# Fitting a nanobody to a bacterial glutathione peroxidase

A tryptophan in a target loop offers a broad aromatic face, with a phenylalanine and an arginine in the same site. The target is a glutathione peroxidase from Alphaproteobacteria, possibly one domain of it, and the binder is a 116-residue nanobody. All structures and binding outcomes here are computed, and none has been measured.

Target sequence: MTRKNFRYGAVMAAMGMAGLTMAGTAAMAEPAKTAEATEMVDTAATRFVSIDGEPMSLDAYAGNVVLVVNTASKCGFTPQYEGLQALWSEYQDQGLVVVGVPSGDFADQEFDDNAEVKNFCKLNYGVNFPLTEKTHVVGTEAHPFYDYAQKHLGEDAVPKWNFHKILLNREGVPVKAFNSRVEPQSDELVAAVKAELG

Starting nanobody: QVQLQESGGGLVQAGGSLRLSCVASGRITDDDVMVWFRQAPGKERKFVAAIVGTTLWYAESVKGRFTISRDNAKNTVHLQMNSLKPEDTAVYYCHSEDPDEGVDYWGKGTQVTVSS

The two are predicted to dock like this:
């Protein structure tokens, strides 16, 4: 277990731990209460490949609030790209990052060629936020990020259609998921983003 | 289960117009995703137009000629097709997406044939 001590209990030396150990008695045997302290680190769950074929890791966005959205170019919800771009443009200076994850998992509604996806998104919707390569988001081939999100949020994190959204706090922890119907600039999603931006 | 039934197809001369209808068995609302696809013989099924809420989206090949619309009171989605061309000849399918259940539904299609 541990640890390099990310917690720096030194500041609270004799007084207990900065990270709120619920440490009662039997210490190390008391796990579950510490889930809130996890930072996202460079793991399989954070390692994507960008739409340009370059390494792209979500841990590079540590300190930012990250909205991860599985996308498709040929979906009834595809116009949400415009709202996602607008959301990012409004809040990027406060620490929001939007990451699009193109996928064909729902009704095969995405191009096979990443360059075509990129050109489509830029030309039709002005997308400038980061995109990954075309990626599986459900099933046994799903990118490990989706298993990570499901462990934190349960079934709510599992995409049921294109433009499902998963919000990460500044520590890279999934805190909320949004169904495809939730518009990028809706009161519900904007309020959740602002709450995490602090 | 949603059932979709298309109608309004037929034979028309180039330059003509047709209006397709798709009736849904369940109530549709502004939040429902409704899409038209088409499939020419020997070709794959291609996107034509979609409506979700007030957002409309069209394939480039039909922009300015086709209009998608919705009549929620009649559980119906329409595709107004104007200035038809022989390359518009296809079976047209109504498609519904249900992101809450993670499923989609297809109608049986209606044939549109545009003669020169």
């Amino acid at each position: 277990m541990t640890r390099k001590n990310f917690r720096y209990g030194a500041v609270m030396a004799a007084m207990g731990m900065a990270g709120l150990t619920m440490a009662g008695t039997a210490a190390m045997a008391e796990p579950a209460k510490t889930a809130e302290a996890t930072e996202m680190v460079d793991t399989a769950a954070t390692r994507f490949v960008s739409i340009d074929g370059e390494p792209m890791s979500l841990d590079a966005y540590a300190g930012n609030v990250v909205l991860v959205v599985n996308t498709a170019s040929k979906c009834g919800f595809t116009p949400q790209y415009e709202g996602l771009q607008a959301l990012w443009s409004e809040y990027q200076d406060q620490g929001l990052v939007v990451v699009g994850v193109p996928s064909g998992d729902f009704a095969d509604q995405e191009f096979d060629d990443n360059a075509e996806v990129k050109n489509f998104c830029k030309l039709n919707y002005g997308v400038n936020f980061p995109l990954t390569e075309k990626t599986h988001v459900v099933g046994t081939e799903a990118h490990p990020f989706y298993d990570y999100a499901q462990k934190h949020l349960g079934e709510d994190a599992v995409p049921k259609w294109n433009f499902h959204k998963i919000l990460l706090n500044r520590e890279g922890v999934p805190v909320k998921a949004f169904n495809s119907r939730v518009e990028p600039q809706s009161d519900e999603l904007v309020a959740a983003v602002k709450a995490e931006l602090g | 289960q949603v059932q979709l039934q298309e109608s309004g197809g037929g034979l028309v001369q180039a330059g003509g117009s047709l209006r397709l209808s798709c009736v849904a068995s369940g109530r549709i609302t502004d939040d429902d995703v409704m899409v038209w696809f088409r499939q020419a013989p020997g070709k794959e099924r291609k996107f034509v137009a979609a409506i979700v809420g007030t957002t409309l989206w069209y394939a480039e090949s039909v922009k300015g000629r086709f209009t998608i619309s919705r009549d929620n009171a009649k559980n119906t989605v329409h595709l107004q097709m104007n200035s038809l061309k022989p390359e518009d000849t296809a079976v047209y399918y109504c498609h519904s997406e249900d992101p809450d259940e993670g499923v989609d539904y297809w109608g049986k299609g209606t044939q549109v044939t545009v003669s020169s």

Residues are numbered sequentially along each chain, not by an antibody scheme. Each candidate makes replacements in the running best, initially the starting nanobody, and is compared with it.

## Around the target's Trp161 and Phe77

Does Glu97Arg, in CDR3, cost any binding?

Result: Yes, a large loss is predicted. Glu97 hydrogen-bonds to the target's Gln109 and Trp161 and lies against the tryptophan. Arginine is longer and positive and cannot accept those bonds, which may be why the candidate has no reliable pose.

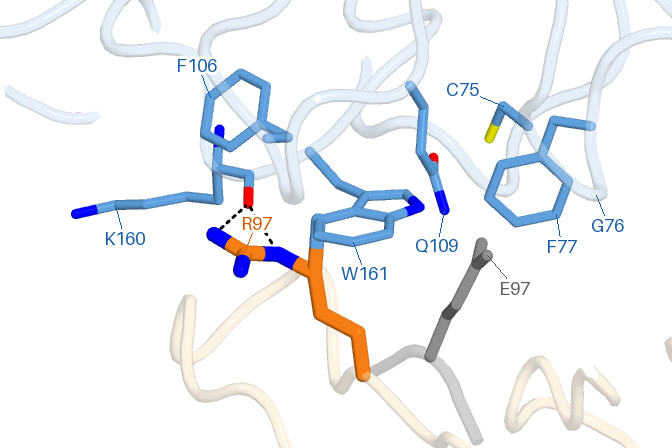
Glu97Arg near the target's Gln109 and Trp161, with the old side chain gray, the new one orange and target residues blue. Only one of the repeated predictions is pictured each time, with dashes for its possible hydrogen bonds; only those that persist from model to model count as bonds in the text.

Is the combination of Val52Ile, His95Gln and Asp104Trp an upgrade?

Result: No, a predicted downgrade. In CDR2, Val52 rests on the target's Phe77; in CDR3, His95 grazes Gln109 and Asp104 meets Trp161. Added bulk could be the trouble, but the new pose is uncertain and no single replacement can be blamed.

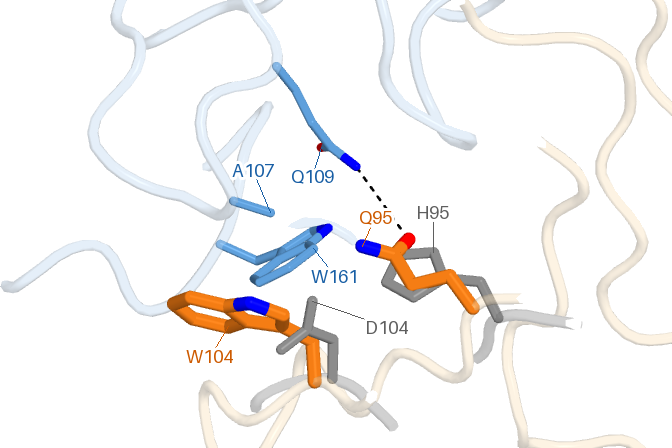
Asp104Trp and His95Gln with the target's Ala107, Gln109 and Trp161.

Does binding get worse or better with Val33Phe, in CDR1?

Result: Much worse, by prediction. Val33 makes a nonpolar contact with the target's Phe77. A second aromatic ring might seem a natural partner, but the complex cannot be modelled confidently, perhaps because the rigid ring lacks room.

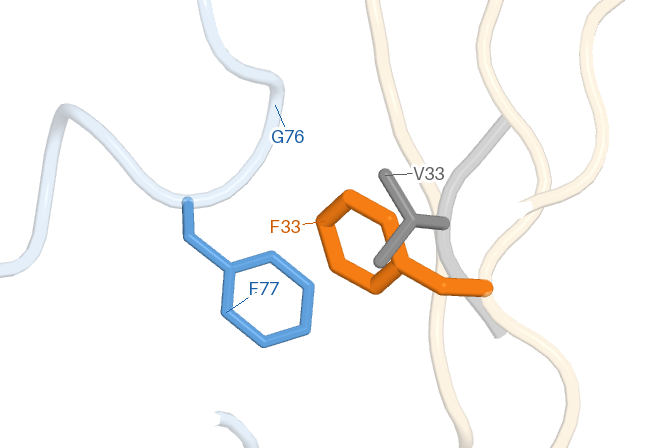
Val33Phe beside the target's Gly76 and Phe77.

Does Pro99Leu, in CDR3, lose or gain affinity?

Result: It loses a great deal of predicted affinity. Pro99 nestles against the target's Phe77, Trp161 and Arg181, while leucine yields no dependable pose. Proline's compact ring probably both fits this junction and stiffens the loop.

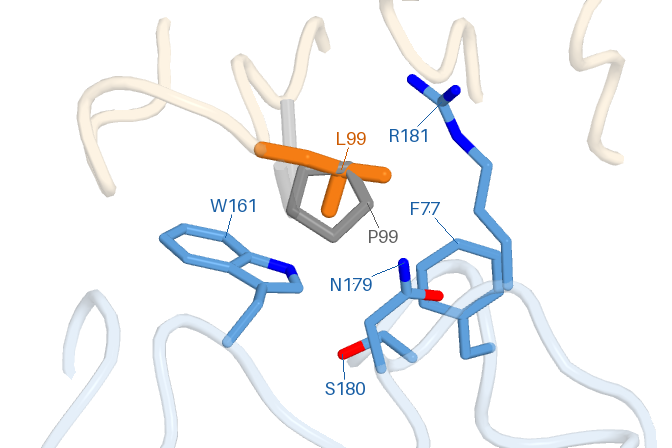
Pro99Leu among the target's Phe77, Trp161 and Arg181.

## The CDR3 loop and CDR1

Is there a binding cost to Asp100Ile, in CDR3?

Result: Yes, binding is expected to weaken. Asp100 forms a salt bridge with the target's Arg181 and hydrogen-bonds to Asn179, while its backbone bonds to Lys160. Isoleucine can supply neither side-chain interaction, a plausible reason the pose becomes uncertain.

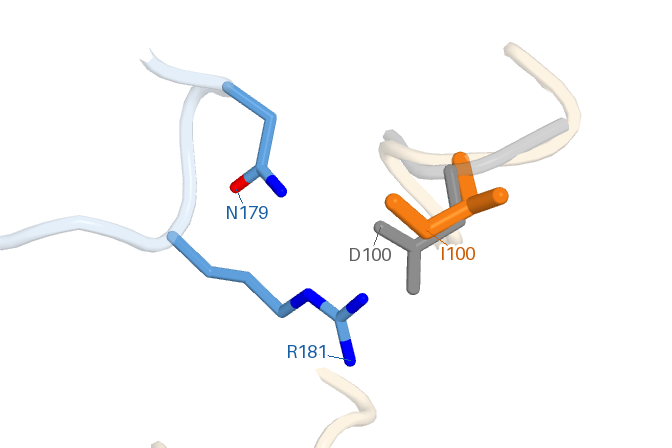
Asp100Ile with the target's Asn179 and Arg181.

Do Pro99Ala, Asp100Gly and Gly102Ser together upgrade CDR3?

Result: No, they are a steep predicted downgrade, with no trustworthy pose. The proline ring and the acid facing the target's Arg181 both go, along with a glycine that only brushes Lys160 and Trp161. The loop may lose both shape and grip, though the effects cannot be separated.

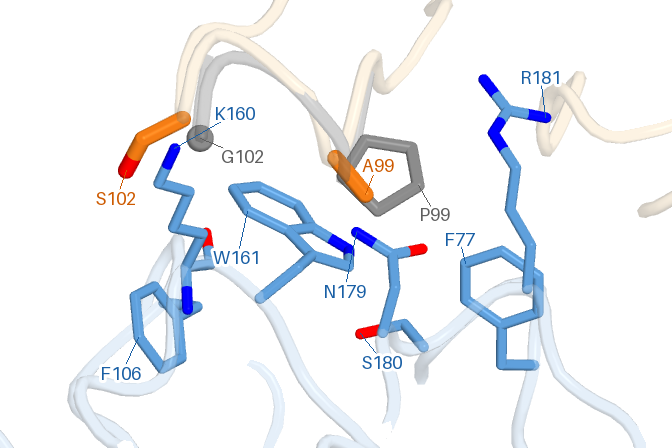
Pro99Ala and Gly102Ser, laid onto the earlier design's pose, near the target's Phe77, Lys160, Trp161 and Arg181.

Is binding worse or better with Val33Leu, in CDR1?

Result: Much better, by prediction, and this becomes the running best. Leucine keeps valine's contact with the target's Phe77 and also reaches Gly76. Elsewhere, the binder's Asp31 settles against Arg181, Thr55 meets Glu183, and Asp104 hydrogen-bonds to Gln109. Leucine's extra reach, without phenylalanine's rigid ring, seems to seat the whole nanobody better.

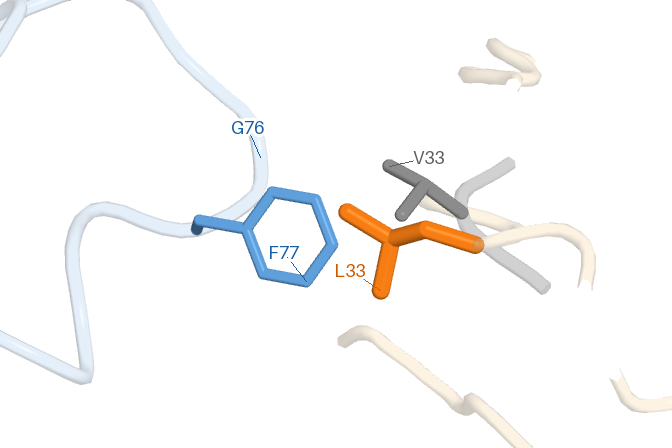
Val33Leu beside the target's Gly76 and Phe77.

Do His95Tyr, Asp100Thr and Val103Ala, all in CDR3, lose or gain affinity?

Result: Predicted affinity falls sharply, and the pose is unresolved. His95 and Val103 only skim the target's Gln109 and Trp161, respectively, whereas Asp100 holds Asn179 and Arg181. Losing the salt bridge is a likely contributor, as with isoleucine, but it is not isolated here.

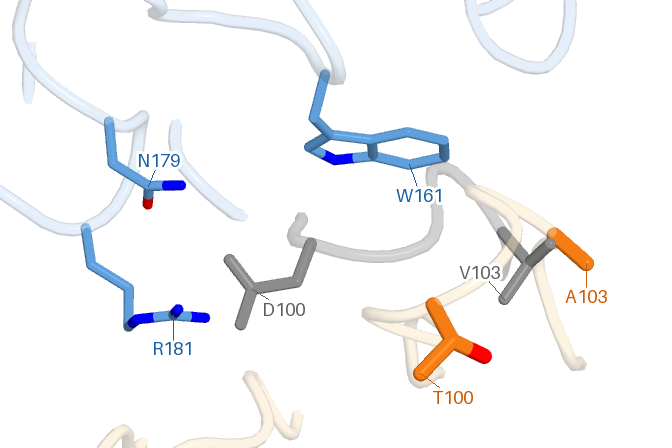
Asp100Thr and Val103Ala, laid onto the earlier design's pose, with the target's Trp161, Asn179 and Arg181.

## CDR2 and the flank of CDR3

Does Gly53Arg, in CDR2, cost any binding?

Result: No, it gains predicted binding and is carried forward. Glycine has no lasting target contact, while arginine lies against the target's Arg181. This brings two positive charges close, but arginines can stack their flat ends, and the added contact may outweigh the repulsion.

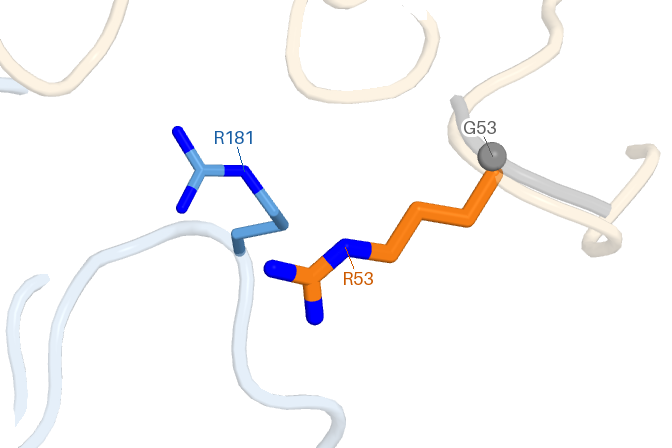
Gly53Arg next to the target's Arg181.

Is the set of Trp57Tyr, Asp98Asn and Asp104Tyr an upgrade?

Result: Yes, a predicted upgrade, and all three join the running best. In CDR2, Trp57 starts out by the target's Lys74, Phe120 and Tyr125 but by now rests on Pro79 and Glu183. Tyr57 keeps these last two contacts, adds Gln80, and hydrogen-bonds to Gln80 and Glu183.

In CDR3, Tyr104 covers the target's Ala107 and Trp161. It gives up aspartate's hydrogen bond to Gln109, while the binder's Glu97 regains one to that residue. Position 98 has no consistent contact before or after. Both tyrosines look useful, but the gain belongs to the set.

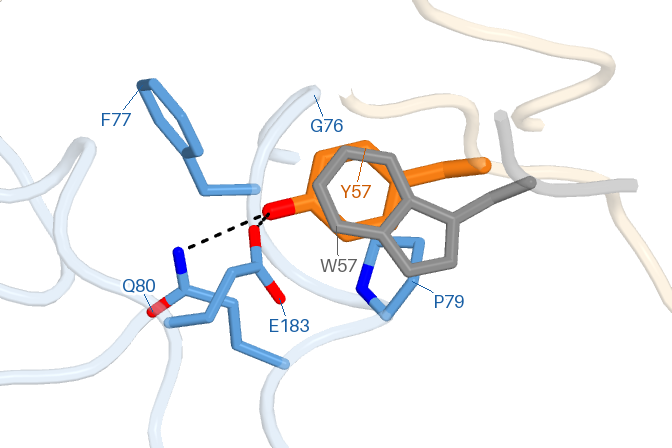
Trp57Tyr with the target's Pro79, Gln80 and Glu183.

Does Tyr104Lys, in CDR3, make binding worse or better?

Result: Far worse, as computed. Lysine still touches the target's Ala107 and Trp161, so the contacts alone do not explain the drop. A flexible, charged chain may cover that surface less well than a flat ring.

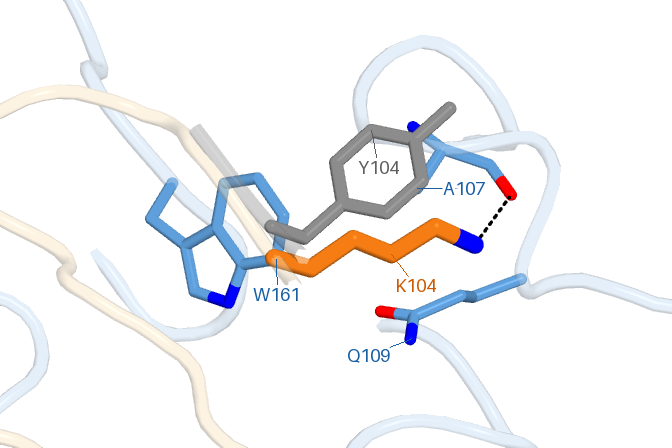
Tyr104Lys near the target's Ala107, Gln109 and Trp161.

## Across the site, from Gly76 to Glu183

Does Leu33Ile, in CDR1, lose or gain affinity?

Result: It loses heavily in predicted affinity, and no convincing pose emerges. Leucine spans the target's Gly76 and Phe77. Isoleucine is the same size but branches next to the backbone. Valine branches there too and is tolerated, so the difficulty may be where isoleucine puts its extra carbon.

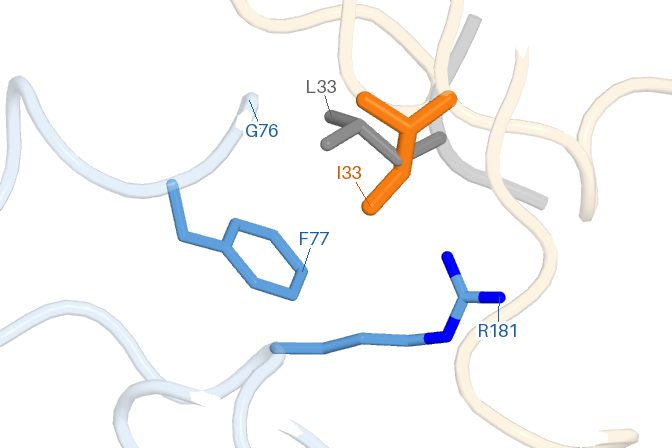
Leu33Ile with the target's Gly76, Phe77 and Arg181.

Does Tyr57Ile, in CDR2, come at a cost?

Result: Yes, a large one in modelled binding. Isoleucine retains only the contact with the target's Pro79, losing both packing and hydrogen bonds to Gln80 and Glu183. This suggests that tyrosine's reach and hydroxyl matter beyond simple hydrophobicity.

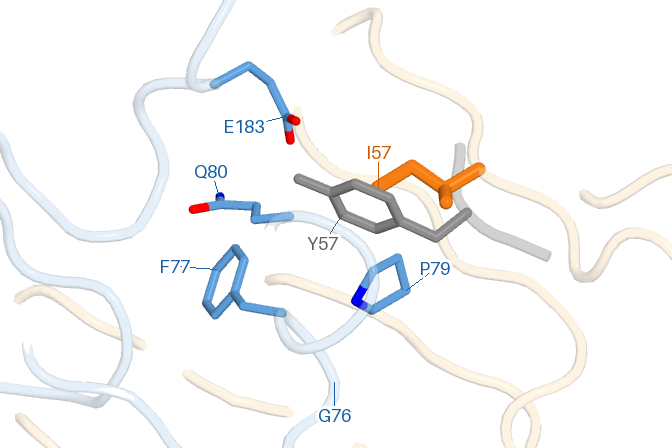
Tyr57Ile near the target's Pro79, Gln80 and Glu183.

Is Arg53Ser, in CDR2, an upgrade?

Result: No, a predicted downgrade. Serine removes the like-charge pairing with the target's Arg181 but, like glycine, makes no persistent contact. Both comparisons suggest that reaching Arg181 is worth the electrostatic price.

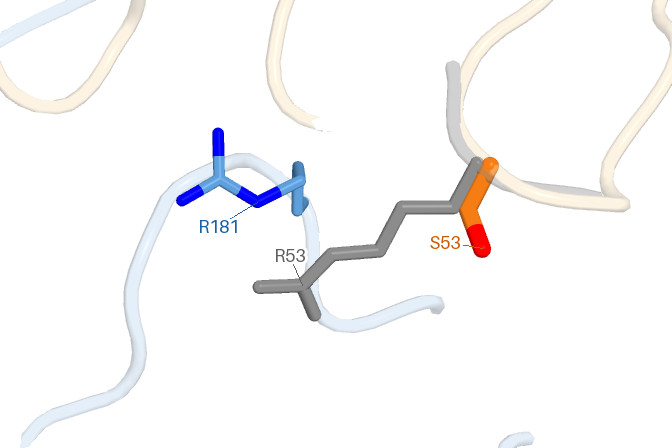
Arg53Ser next to the target's Arg181.

Is binding worse or better with Asp31Tyr, Thr55Lys and Glu97Tyr, one in each CDR?

Result: Much worse, by prediction, with no credible pose. Asp31 lies against the target's Arg181 and bonds to it through the backbone, and Thr55 touches Glu183. Glu97 hydrogen-bonds to Gln109, Trp161 and the backbone of Gly76. Disrupting that network would fit the Glu97Arg outcome, but any of the three could contribute.

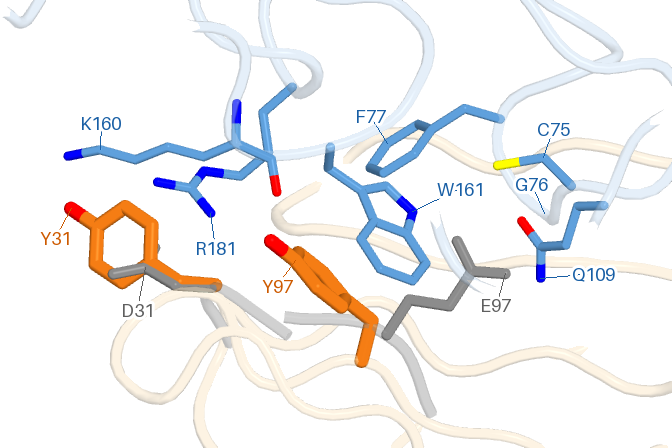
Glu97Tyr and Asp31Tyr, laid onto the earlier design's pose, with the target's Gly76, Gln109, Trp161 and Arg181.

## What this target wants from a binder

The best design overall carries Val33Leu, Gly53Arg, Trp57Tyr, Asp98Asn and Asp104Tyr. It has a confidently modelled interface and is predicted to bind far better than the start.

Final nanobody: QVQLQESGGGLVQAGGSLRLSCVASGRITDDDLMVWFRQAPGKERKFVAAIVRTTLYYAESVKGRFTISRDNAKNTVHLQMNSLKPEDTAVYYCHSENPDEGVYYWGKGTQVTVSS

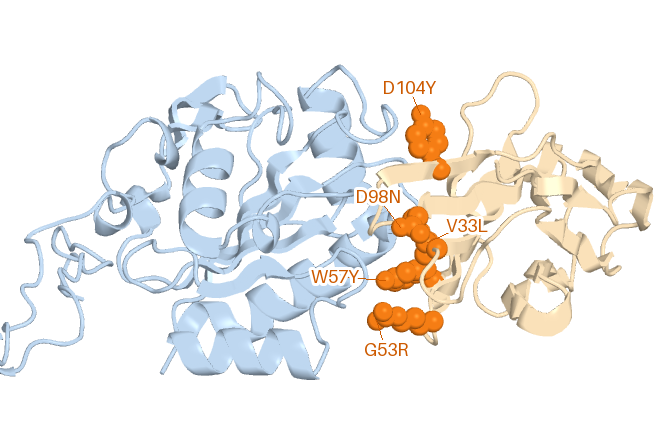
The final complex, with the target pale blue, the binder pale orange and the side chains that differ from the start as orange spheres.

The predictions favor keeping the binder's CDR3 core: Glu97 as a hydrogen-bond acceptor for the target's Gly76, Gln109 and Trp161; compact Pro99 between Phe77, Trp161 and Arg181; and acidic Asp100 facing Asn179 and Arg181.

Around that core, they favor leucine at binder position 33 against the target's Gly76 and Phe77, and arginine at 53 alongside Arg181. Tyrosine suits both 57, where it bonds to Gln80 and Glu183, and 104, where it covers Ala107 and Trp161. The binder's framework residues Phe37 and Phe47 also meet the target between Lys74 and Pro79, though neither is varied.

The predictions argue against reversing the charge at 97, replacing the proline at 99 or removing the acid at 100. They also disfavor phenylalanine or isoleucine at 33, very small residues at 53, isoleucine at 57 and lysine at 104.